Antibody edits against an archaeal cofactor biosynthesis protein

How can an antibody cover an oily surface without stranding the charges beside it? Burying nonpolar side chains is generally favorable, but taking water from a charged group is costly unless a partner replaces it. The target, an archaeal dinitrogenase iron-molybdenum cofactor biosynthesis domain-containing protein, poses this problem at a site where helices and loops mix both kinds of residue. Every structure and outcome here is computed, and none is measured.

Target sequence: MIKMKIAVPTRGNRGLRDRVADTFSRAPYFTLVTVENGGITDKKVIQNKASEMNQGAGPMAARTLMDNGVDVLLSGEIGPGATSILEAFRIRIGNASKDEKVRDAVEKYLAQL

Starting antibody Fv, heavy and light variable domains: VH: QVQLVQSGAEVKKPGASVKVSCKASGYTFKKVLFHWVRQAPGQGLEWVGWILSHVSFTFYAQKFRGRVTMTRDTSISTAYMELSRLRSDDTAVYYCARTRPDLAPHILAYWGRGTLVTVSS VL: QAVLTQPPSVSGAPGQRVTISCTGSSSNIGADQEVHWYQQLPGTAPKLLIYGNNNRPSGVPDRFSGSKSGTSASLAITGLQAEDEADYYCQSGTNGRVYSVFGGGTQLTVL

Structure prediction before any mutation:
């Protein structure tokens, strides 16, 4: 069984129908999408506490993904501090355009594998 | 050859703090983790936490949160673990261990020889 | 807290095969986490023996092997030798990638 958890920074809590946020570290939410054998099997929306931080948002956002067992981040721009942590923990980084629907971003990523 | 050289044995009273050091030789600045693992006399291995080598980013086992602080000084290739408010059941050998950048995180490829910390009244 | 359970002791005669079990749960081994094994000779620090379920680092004899199935893992030692008398620990991550957990350890006695 091939299982993967994909995180997408989102503006709201509407799950697969929500849209990709402008940035990774300060997005108000992450939508976590569970994929098994190439198909979406679950989703979960979590609040991103890093969104309100003056400093250290990147490391905190990365920690949030690590705490949730994320394998892949689909996002727009990501700062170098967060990138460094994600790479050390082998979280793959893929592209998602702002305002793209979460489902579309995930399905596009899966099609490219 | 990677070597991890730890500071010498320490004897402390309950309520004190201890800071153990772990100097890496043969180490390059790569994205590796330094783990701390302790072993009470006659007991098994207990994971304490880790620090990332190139960024001040740490994670501690829940049992030690609030009492442990892990730091590093990259200029002398040394990692530190400080444990405060010591109790007699903190008596243990404290090992540092390091990951390899080409292997997954949490694989403890290199180990120091350990630092005995004795807490007695 | 997630716990990895190992038998406290195992024994075997020289030349025999022994196995050491490591039983976890859905939160660690069963959550697609790899299992690593460490050997601790008396009076020494632990040494990496097996990583990634079944890989041997350089210098570890091929008579040591590992496997994983479901929520459990196993270390096998064939051609048992006197120098194999040691404590053996399994280790796994947890579902969040931030924790590491060890088994309680197994004392191997070579008869």
């Amino acid at each position: 069984m091939i299982k993967m958890k994909i995180a997408v920074p989102t503006r709201g809590n509407r799950g697969l129908r929500d849209r990709v946020a402008d940035t990774f570290s300060r997005a108000p939410y992450f939508t976590l999408v569970t994929v098994e054998n190439g198909g979406i099997t679950d989703k979960k929306v979590i609040q991103n506490k890093a969104s309100e931080m003056n400093q250290g948002a990147g490391p905190m956002a990365a920690r949030t993904l690590m705490d949730n067992g994320v394998d892949v981040l689909l996002s727009g721009e990501i700062g170098p501090g967060a990138t460094s942590i994600l790479e050390a923990f082998r979280i793959r980084i893929g592209n998602a355009s702002k305002d793209e629907k979460v489902r579309d971003a995930v399905e596009k990523y899966l099609a490219q594998l | 050859q990677v070597q991890l050289v730890q500071s010498g044995a320490e004897v402390k009273k309950p309520g004190a703090s201890v800071k153990v050091s772990c100097k890496a030789s043969g180490y390059t600045f790569k994205k590796v983790l330094f783990h701390w693992v302790r072993q009470a006399p006659g007991q098994g291995l207990e994971w304490v936490g880790w620090i990332l080598s190139h960024v001040s980013f740490t994670f501690y086992a829940q049992k030690f949160r609030g009492r442990v602080t892990m730091t590093r000084d990259t200029s002398i290739s040394t990692a530190y673990m400080e444990l405060s408010r010591l109790r007699s059941d903190d008596t243990a050998v404290y090992y540092c261990a390091r990951t390899r950048p080409d292997l997954a995180p949490h694989i403890l490829a290199y180990w120091g020889r350990g630092t005995l910390v004795t807490v007695s009244s | 807290q997630a716990v990895l359970t190992q038998p406290p002791s195992v024994s075997g005669a020289p030349g025999q095969r022994v196995t050491i079990s490591c039983t976890g749960s859905s939160s660690n081994i069963g959550a697609d986490q790899e299992v690593h094994w460490y050997q601790q000779l008396p009076g020494t620090a632990p040494k990496l023996l097996i990583y990634g379920n079944n890989n041997r680092p350089s210098g570890v004899p091929d008579r040591f092997s590992g496997s994983k199935s479901g929520t459990s893992a196993s270390l096998a030692i064939t051609g048992l030798q006197a120098e194999d008398e040691a404590d053996y620990y399994c280790q796994s991550g947890t579902n969040g990638r931030v924790y590491s957990v060890f088994g309680g350890g197994t004392q191997l006695t070579v008869l």

Numbering is sequential along each chain. Each design is made from, and compared with, the best so far, called the reference. The first reference is the starting antibody, which has no reliable placement on the target.

Design 1. What follows from P to K at position 101 and D to G at position 102, both in heavy CDR3? Prediction: The pair is disfavored by the calculation. It makes the loop more positive and probably more flexible, but neither antibody is placed with confidence, so contacts cannot explain the result.

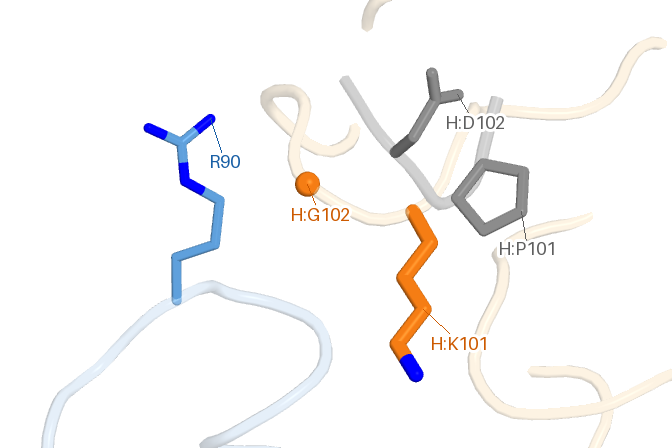
Heavy P to K at position 101 and D to G at position 102 are shown with target R90, with old side chains gray, new ones orange and target residues blue. The close-ups each come from a single predicted structure, whose polar contacts are dashed; the description keeps to bonds found in a majority of the models.

Design 2. How does the antibody fare with F to L at position 59 in heavy CDR2 and L to T at position 103 in heavy CDR3? Prediction: It scores about level with the reference, which stays. Trading a ring for a branched side chain and adding a hydroxyl leave the placement unresolved.

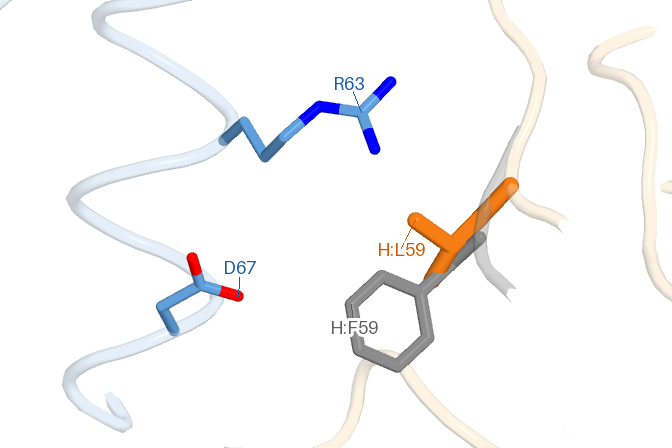
Heavy F to L at position 59 is shown with target R63 and D67.

Design 3. What about L to M at position 33 in heavy CDR1, with F to P at position 59 in heavy CDR2? Prediction: Together they are predicted to be harmful. Methionine is more flexible than leucine, and proline removes a backbone hydrogen-bond donor, but without a dependable pose the cause remains open.

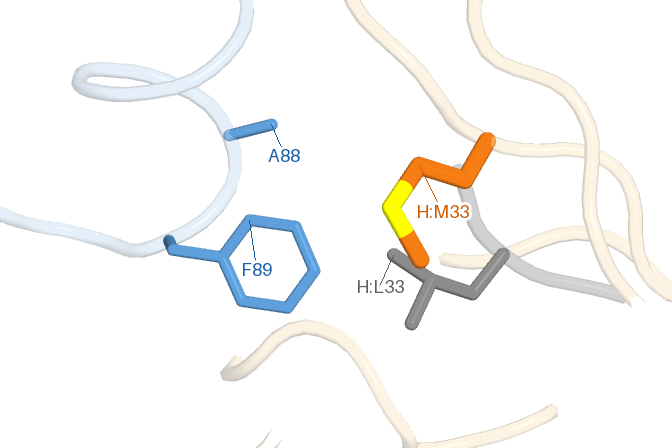
Heavy L to M at position 33 is shown with target A88 and F89.

Design 4. What comes of A to S at position 104 in heavy CDR3 and R to L at position 97 in light CDR3? Prediction: This design scores below the reference. One loop gains a hydroxyl and the other loses a positive charge, again with no trustworthy contacts to interpret.

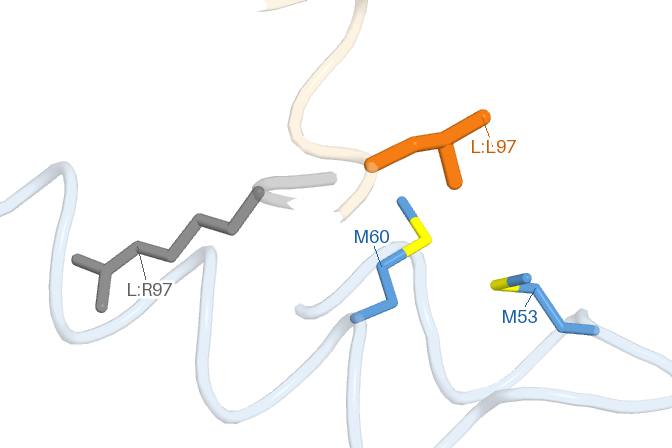
Light R to L at position 97 is shown with target M53 and M60, with the old binder laid onto the new pose.

Design 5. What happens with L to P at position 103 and P to T at position 105 in heavy CDR3? Prediction: The calculation strongly favors the pair. A defined pose emerges, with heavy P103 resting against target A88 and heavy T105 just grazing target R90. Because proline restricts the backbone, moving it may shape the loop to fit where the target helix ends. Neither edit is tested alone, and both carry forward in the new reference.

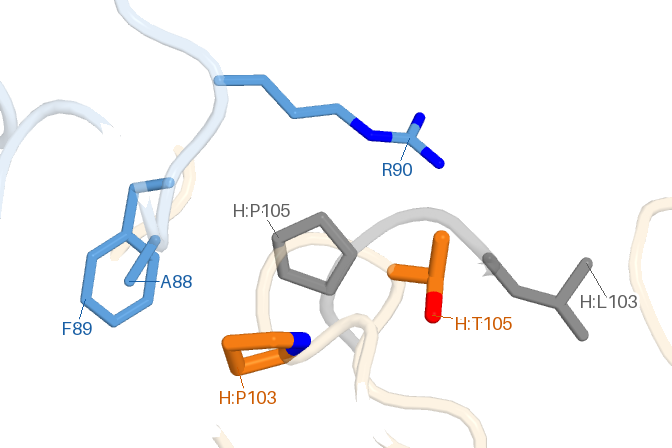
Heavy L to P at position 103 and P to T at position 105 are shown with target A88, F89 and R90.

Design 6. What is the effect of F to M at position 59 and P to L at position 103 in the heavy chain? Prediction: They are predicted to be severely damaging. In the reference, heavy F59 lies against target R63, M66 and D67, while heavy P103 meets target A88. The edited antibody has no reliable pose. This fits a shaping role for the proline, although losing the aromatic ring may contribute.

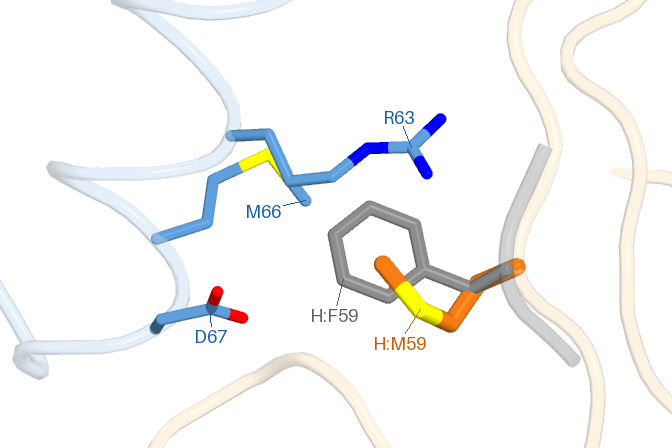
Heavy F to M at position 59 is shown with target R63, M66 and D67.

Design 7. How do F to S at position 29 in heavy CDR1 and P to G at position 103 in heavy CDR3 fare? Prediction: The design scores far below the reference. Its placement becomes uncertain, and glycine has no side chain to replace heavy P103 against target A88. Glycine may also loosen the loop. Heavy F29 makes no consistent target contact, but replacing it could disturb the antibody's own packing.

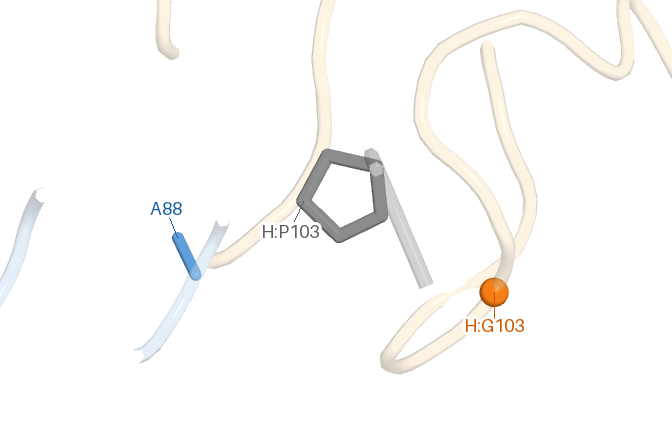
Heavy P to G at position 103 is shown with target A88, with the variant laid onto the earlier design's pose.

Design 8. What results from D to G at position 102 in heavy CDR3 and S to T at position 100 in light CDR3? Prediction: The calculation disfavors them. Heavy D102 forms a salt bridge with target R90, which glycine cannot keep. Heavy P103 moves from target A88 to R90, while heavy A104 exchanges its packing on R90 for a backbone hydrogen bond with A88. Light position 100 has no lasting target contact before or after, so the lost charge pair is the likelier cause.

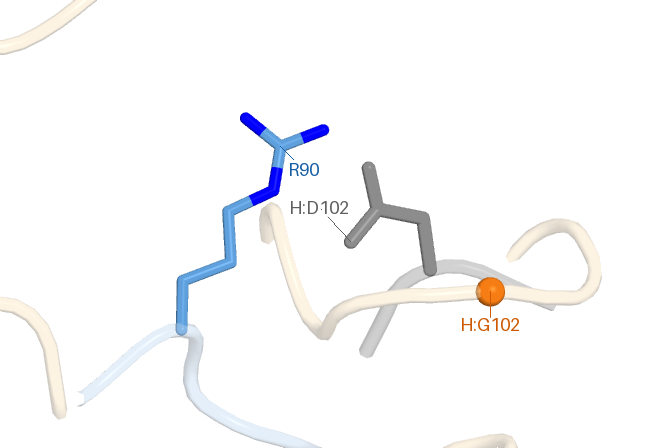
Heavy D to G at position 102 is shown with target R90.

Design 9. What about R to K at position 97 and V to A at position 98 in light CDR3? Prediction: The pair is predicted to be advantageous and enters the new reference. Light K97 keeps the salt bridge that arginine makes with target D71 and adds packing against target F89 and I91. Light A98 touches target M66, as valine does, and light Y99 gains a hydrogen bond to target D67. The slimmer side chains may let the loop settle closer, though their contributions cannot be separated.

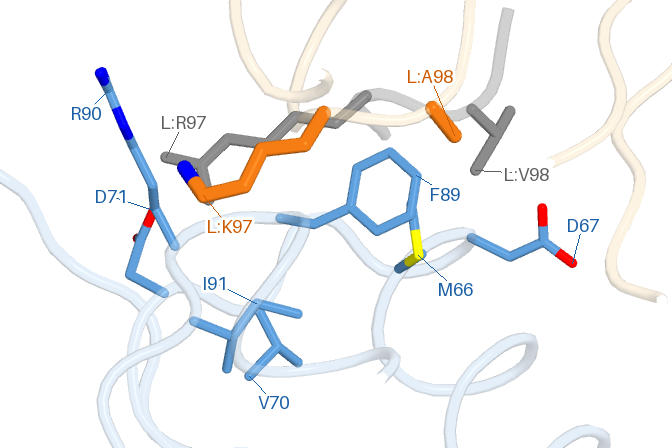
Light R to K at position 97 and V to A at position 98 are shown with target residues including M66, D71, F89 and I91.

Design 10. What follows from P to K at position 101 and A to G at position 104 in heavy CDR3? Prediction: This combination scores below the reference. Heavy A104 sits against target F89 and R90, whereas glycine makes a backbone hydrogen bond with target A88. Light K97 also loses its packing on target F89. Heavy position 101 makes no steady contact either way. Lost nonpolar contact, a looser loop, or both could be responsible.

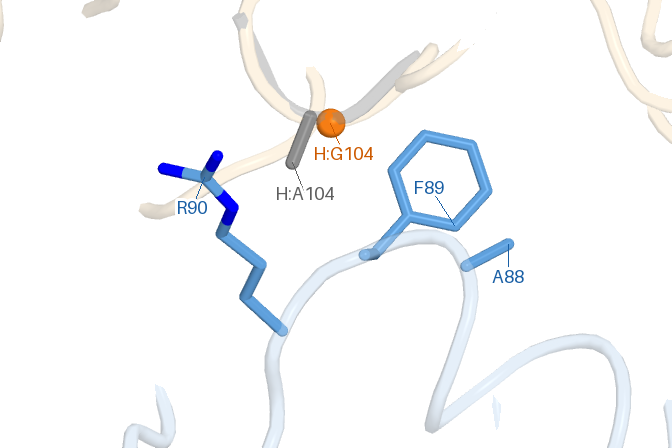
Heavy A to G at position 104 is shown with target A88, F89 and R90.

Design 11. What happens with V to M at position 55 in heavy CDR2 and Y to H at position 99 in light CDR3? Prediction: The edits are predicted to be harmful. Heavy M55 keeps valine's contact with target I85 and reaches target G81. Light H99 makes a backbone hydrogen bond to target R90 in place of tyrosine's bond to target D67. The pose shifts: heavy W50 gains target A88, and heavy L52 gains target S84 and I85, but heavy L33 leaves target F89, and heavy W50 and F57 leave target M66. The new contacts apparently do not repay the packing lost on these large nonpolar residues.

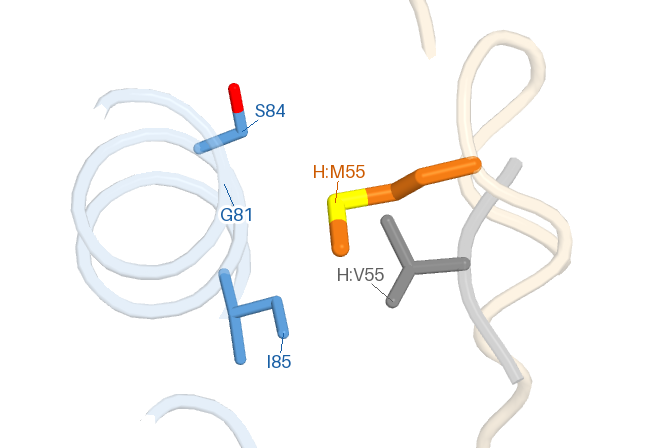
Heavy V to M at position 55 is shown with target G81, S84 and I85.

Design 12. What comes of F to V at position 59 and T to Q at position 105 in the heavy chain? Prediction: The design scores above the reference and replaces it. Heavy V59 touches only target R63, giving up the ring's contacts with M66 and D67. The longer heavy Q105 lies against target R90, which threonine only brushes. Light K97 gains packing and a backbone-to-backbone hydrogen bond with target M66, and swaps its packing on target F89 for a hydrogen bond to that residue's backbone. Hydrogen bonds from heavy T58 to target R63 and from light Y99 to target D67 disappear. Better coverage of target R90 and a reseated light CDR3 may outweigh these losses.

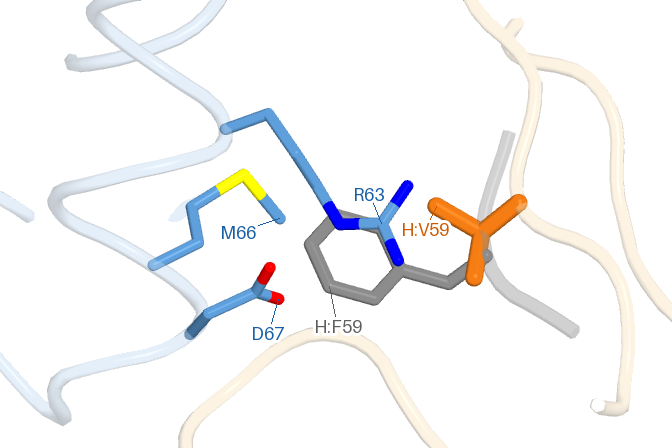
Heavy F to V at position 59 is shown with target R63, M66 and D67.

Design 13. What is the effect of D to G at position 102 in heavy CDR3 and D to G at position 32 in light CDR1? Prediction: The pair is strongly disfavored by the calculation. The acid that pairs with target R90, heavy D102, is gone, and no convincing pose remains. Light D32 has no regular target contact, though it could matter indirectly. Designs 1 and 8 also point to a role for heavy D102, but none isolates it.

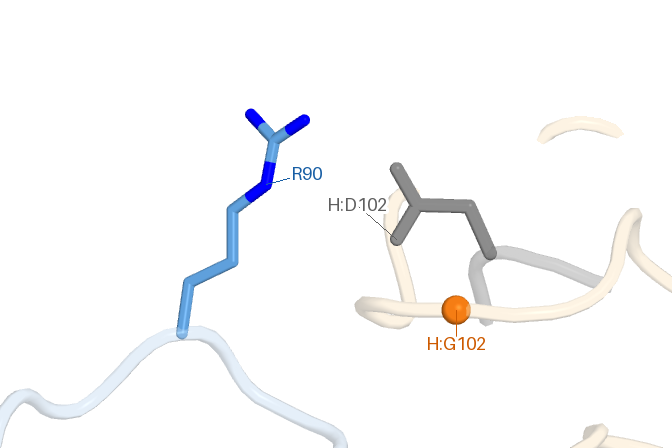
Heavy D to G at position 102 is shown with target R90.

Design 14. How do L to V at position 52 in heavy CDR2 and K to R at position 97 in light CDR3 fare? Prediction: They score far below the reference. There, heavy L52 only grazes target I85 and F89, while light K97 engages target M66, D71, I91 and the backbone of F89. After the edits, the placement is unresolved. Arginine's broad tip may not fit the lysine's surroundings. However, arginine pairs with target D71 in design 5, so any misfit would depend on the later edits, and shortening heavy L52 may also matter.

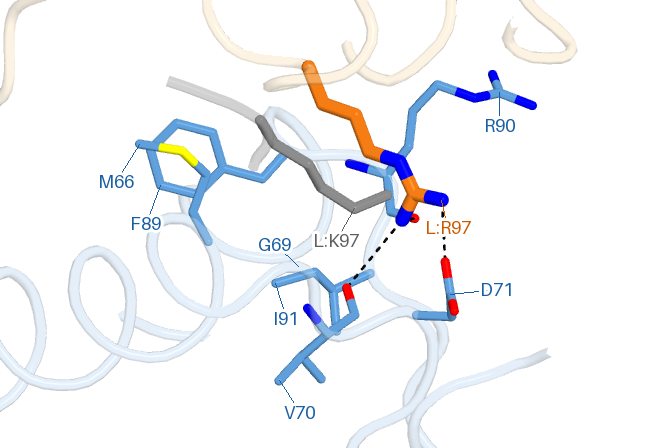
Light K to R at position 97 is shown with target residues including M66, D71, F89 and I91.

Design 15. What results from V to W at position 55 in heavy CDR2 and Y to N at position 99 in light CDR3? Prediction: The combination is predicted to be damaging. Heavy W55 keeps the contact with target I85 and adds target G81. Light Y99 hydrogen-bonds to target R63 in this reference, whereas the shorter asparagine finds no stable partner, and light K97 loses its bond to the backbone of target F89. As in design 11, added bulk cannot be separated from loss of the tyrosine.

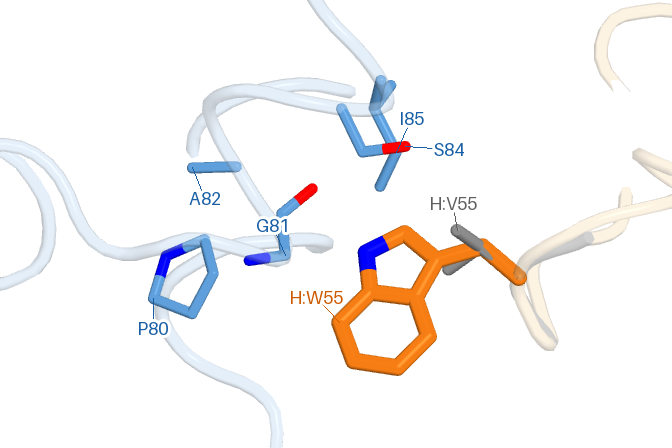
Heavy V to W at position 55 is shown with target residues including G81, S84 and I85.

The best overall is design 12, which carries heavy V59, P103 and Q105 with light K97 and A98. It scores far above the start, and its predicted interface is moderately confident.

Final sequence: VH: QVQLVQSGAEVKKPGASVKVSCKASGYTFKKVLFHWVRQAPGQGLEWVGWILSHVSFTVYAQKFRGRVTMTRDTSISTAYMELSRLRSDDTAVYYCARTRPDPAQHILAYWGRGTLVTVSS VL: QAVLTQPPSVSGAPGQRVTISCTGSSSNIGADQEVHWYQQLPGTAPKLLIYGNNNRPSGVPDRFSGSKSGTSASLAITGLQAEDEADYYCQSGTNGKAYSVFGGGTQLTVL

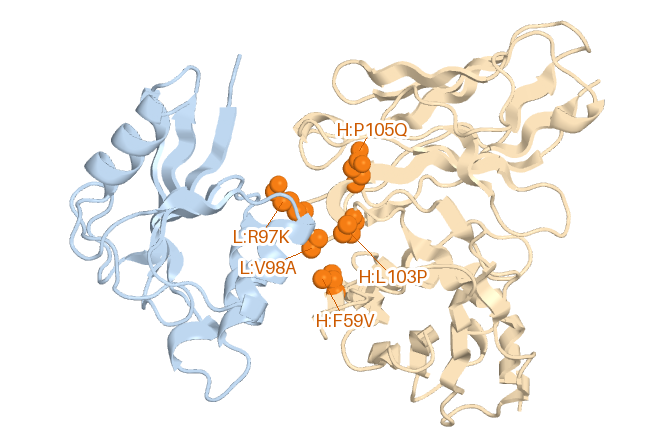
The whole final complex is shown with the target pale blue, the antibody pale orange and side chains that differ from the start as orange spheres.

What does this target want from a binder? The predictions favor nonpolar coverage accompanied by matched charges. Aromatic heavy W50 and F57 and aliphatic heavy L33 and V55 together cover target M66, I85 and F89. An acid at heavy 102 pairs with target R90, and a lysine at light 97 pairs with target D71 while lying against target M66 and I91. Heavy H54 and light Y99 supply hydrogen bonds to target S84 and R63, respectively.

In heavy CDR3, the favored arrangement places proline at 103, alanine at 104 and glutamine at 105 along target A88 to R90. Compact side chains at heavy 59 and light 98 suit the helix bearing target R63 and M66. The predictions argue against glycine at heavy 102 to 104, against enlarging heavy 55 while replacing light Y99, and against restoring light R97 while shortening heavy L52. Because every design changes a pair of residues, each preference at a single position remains an inference.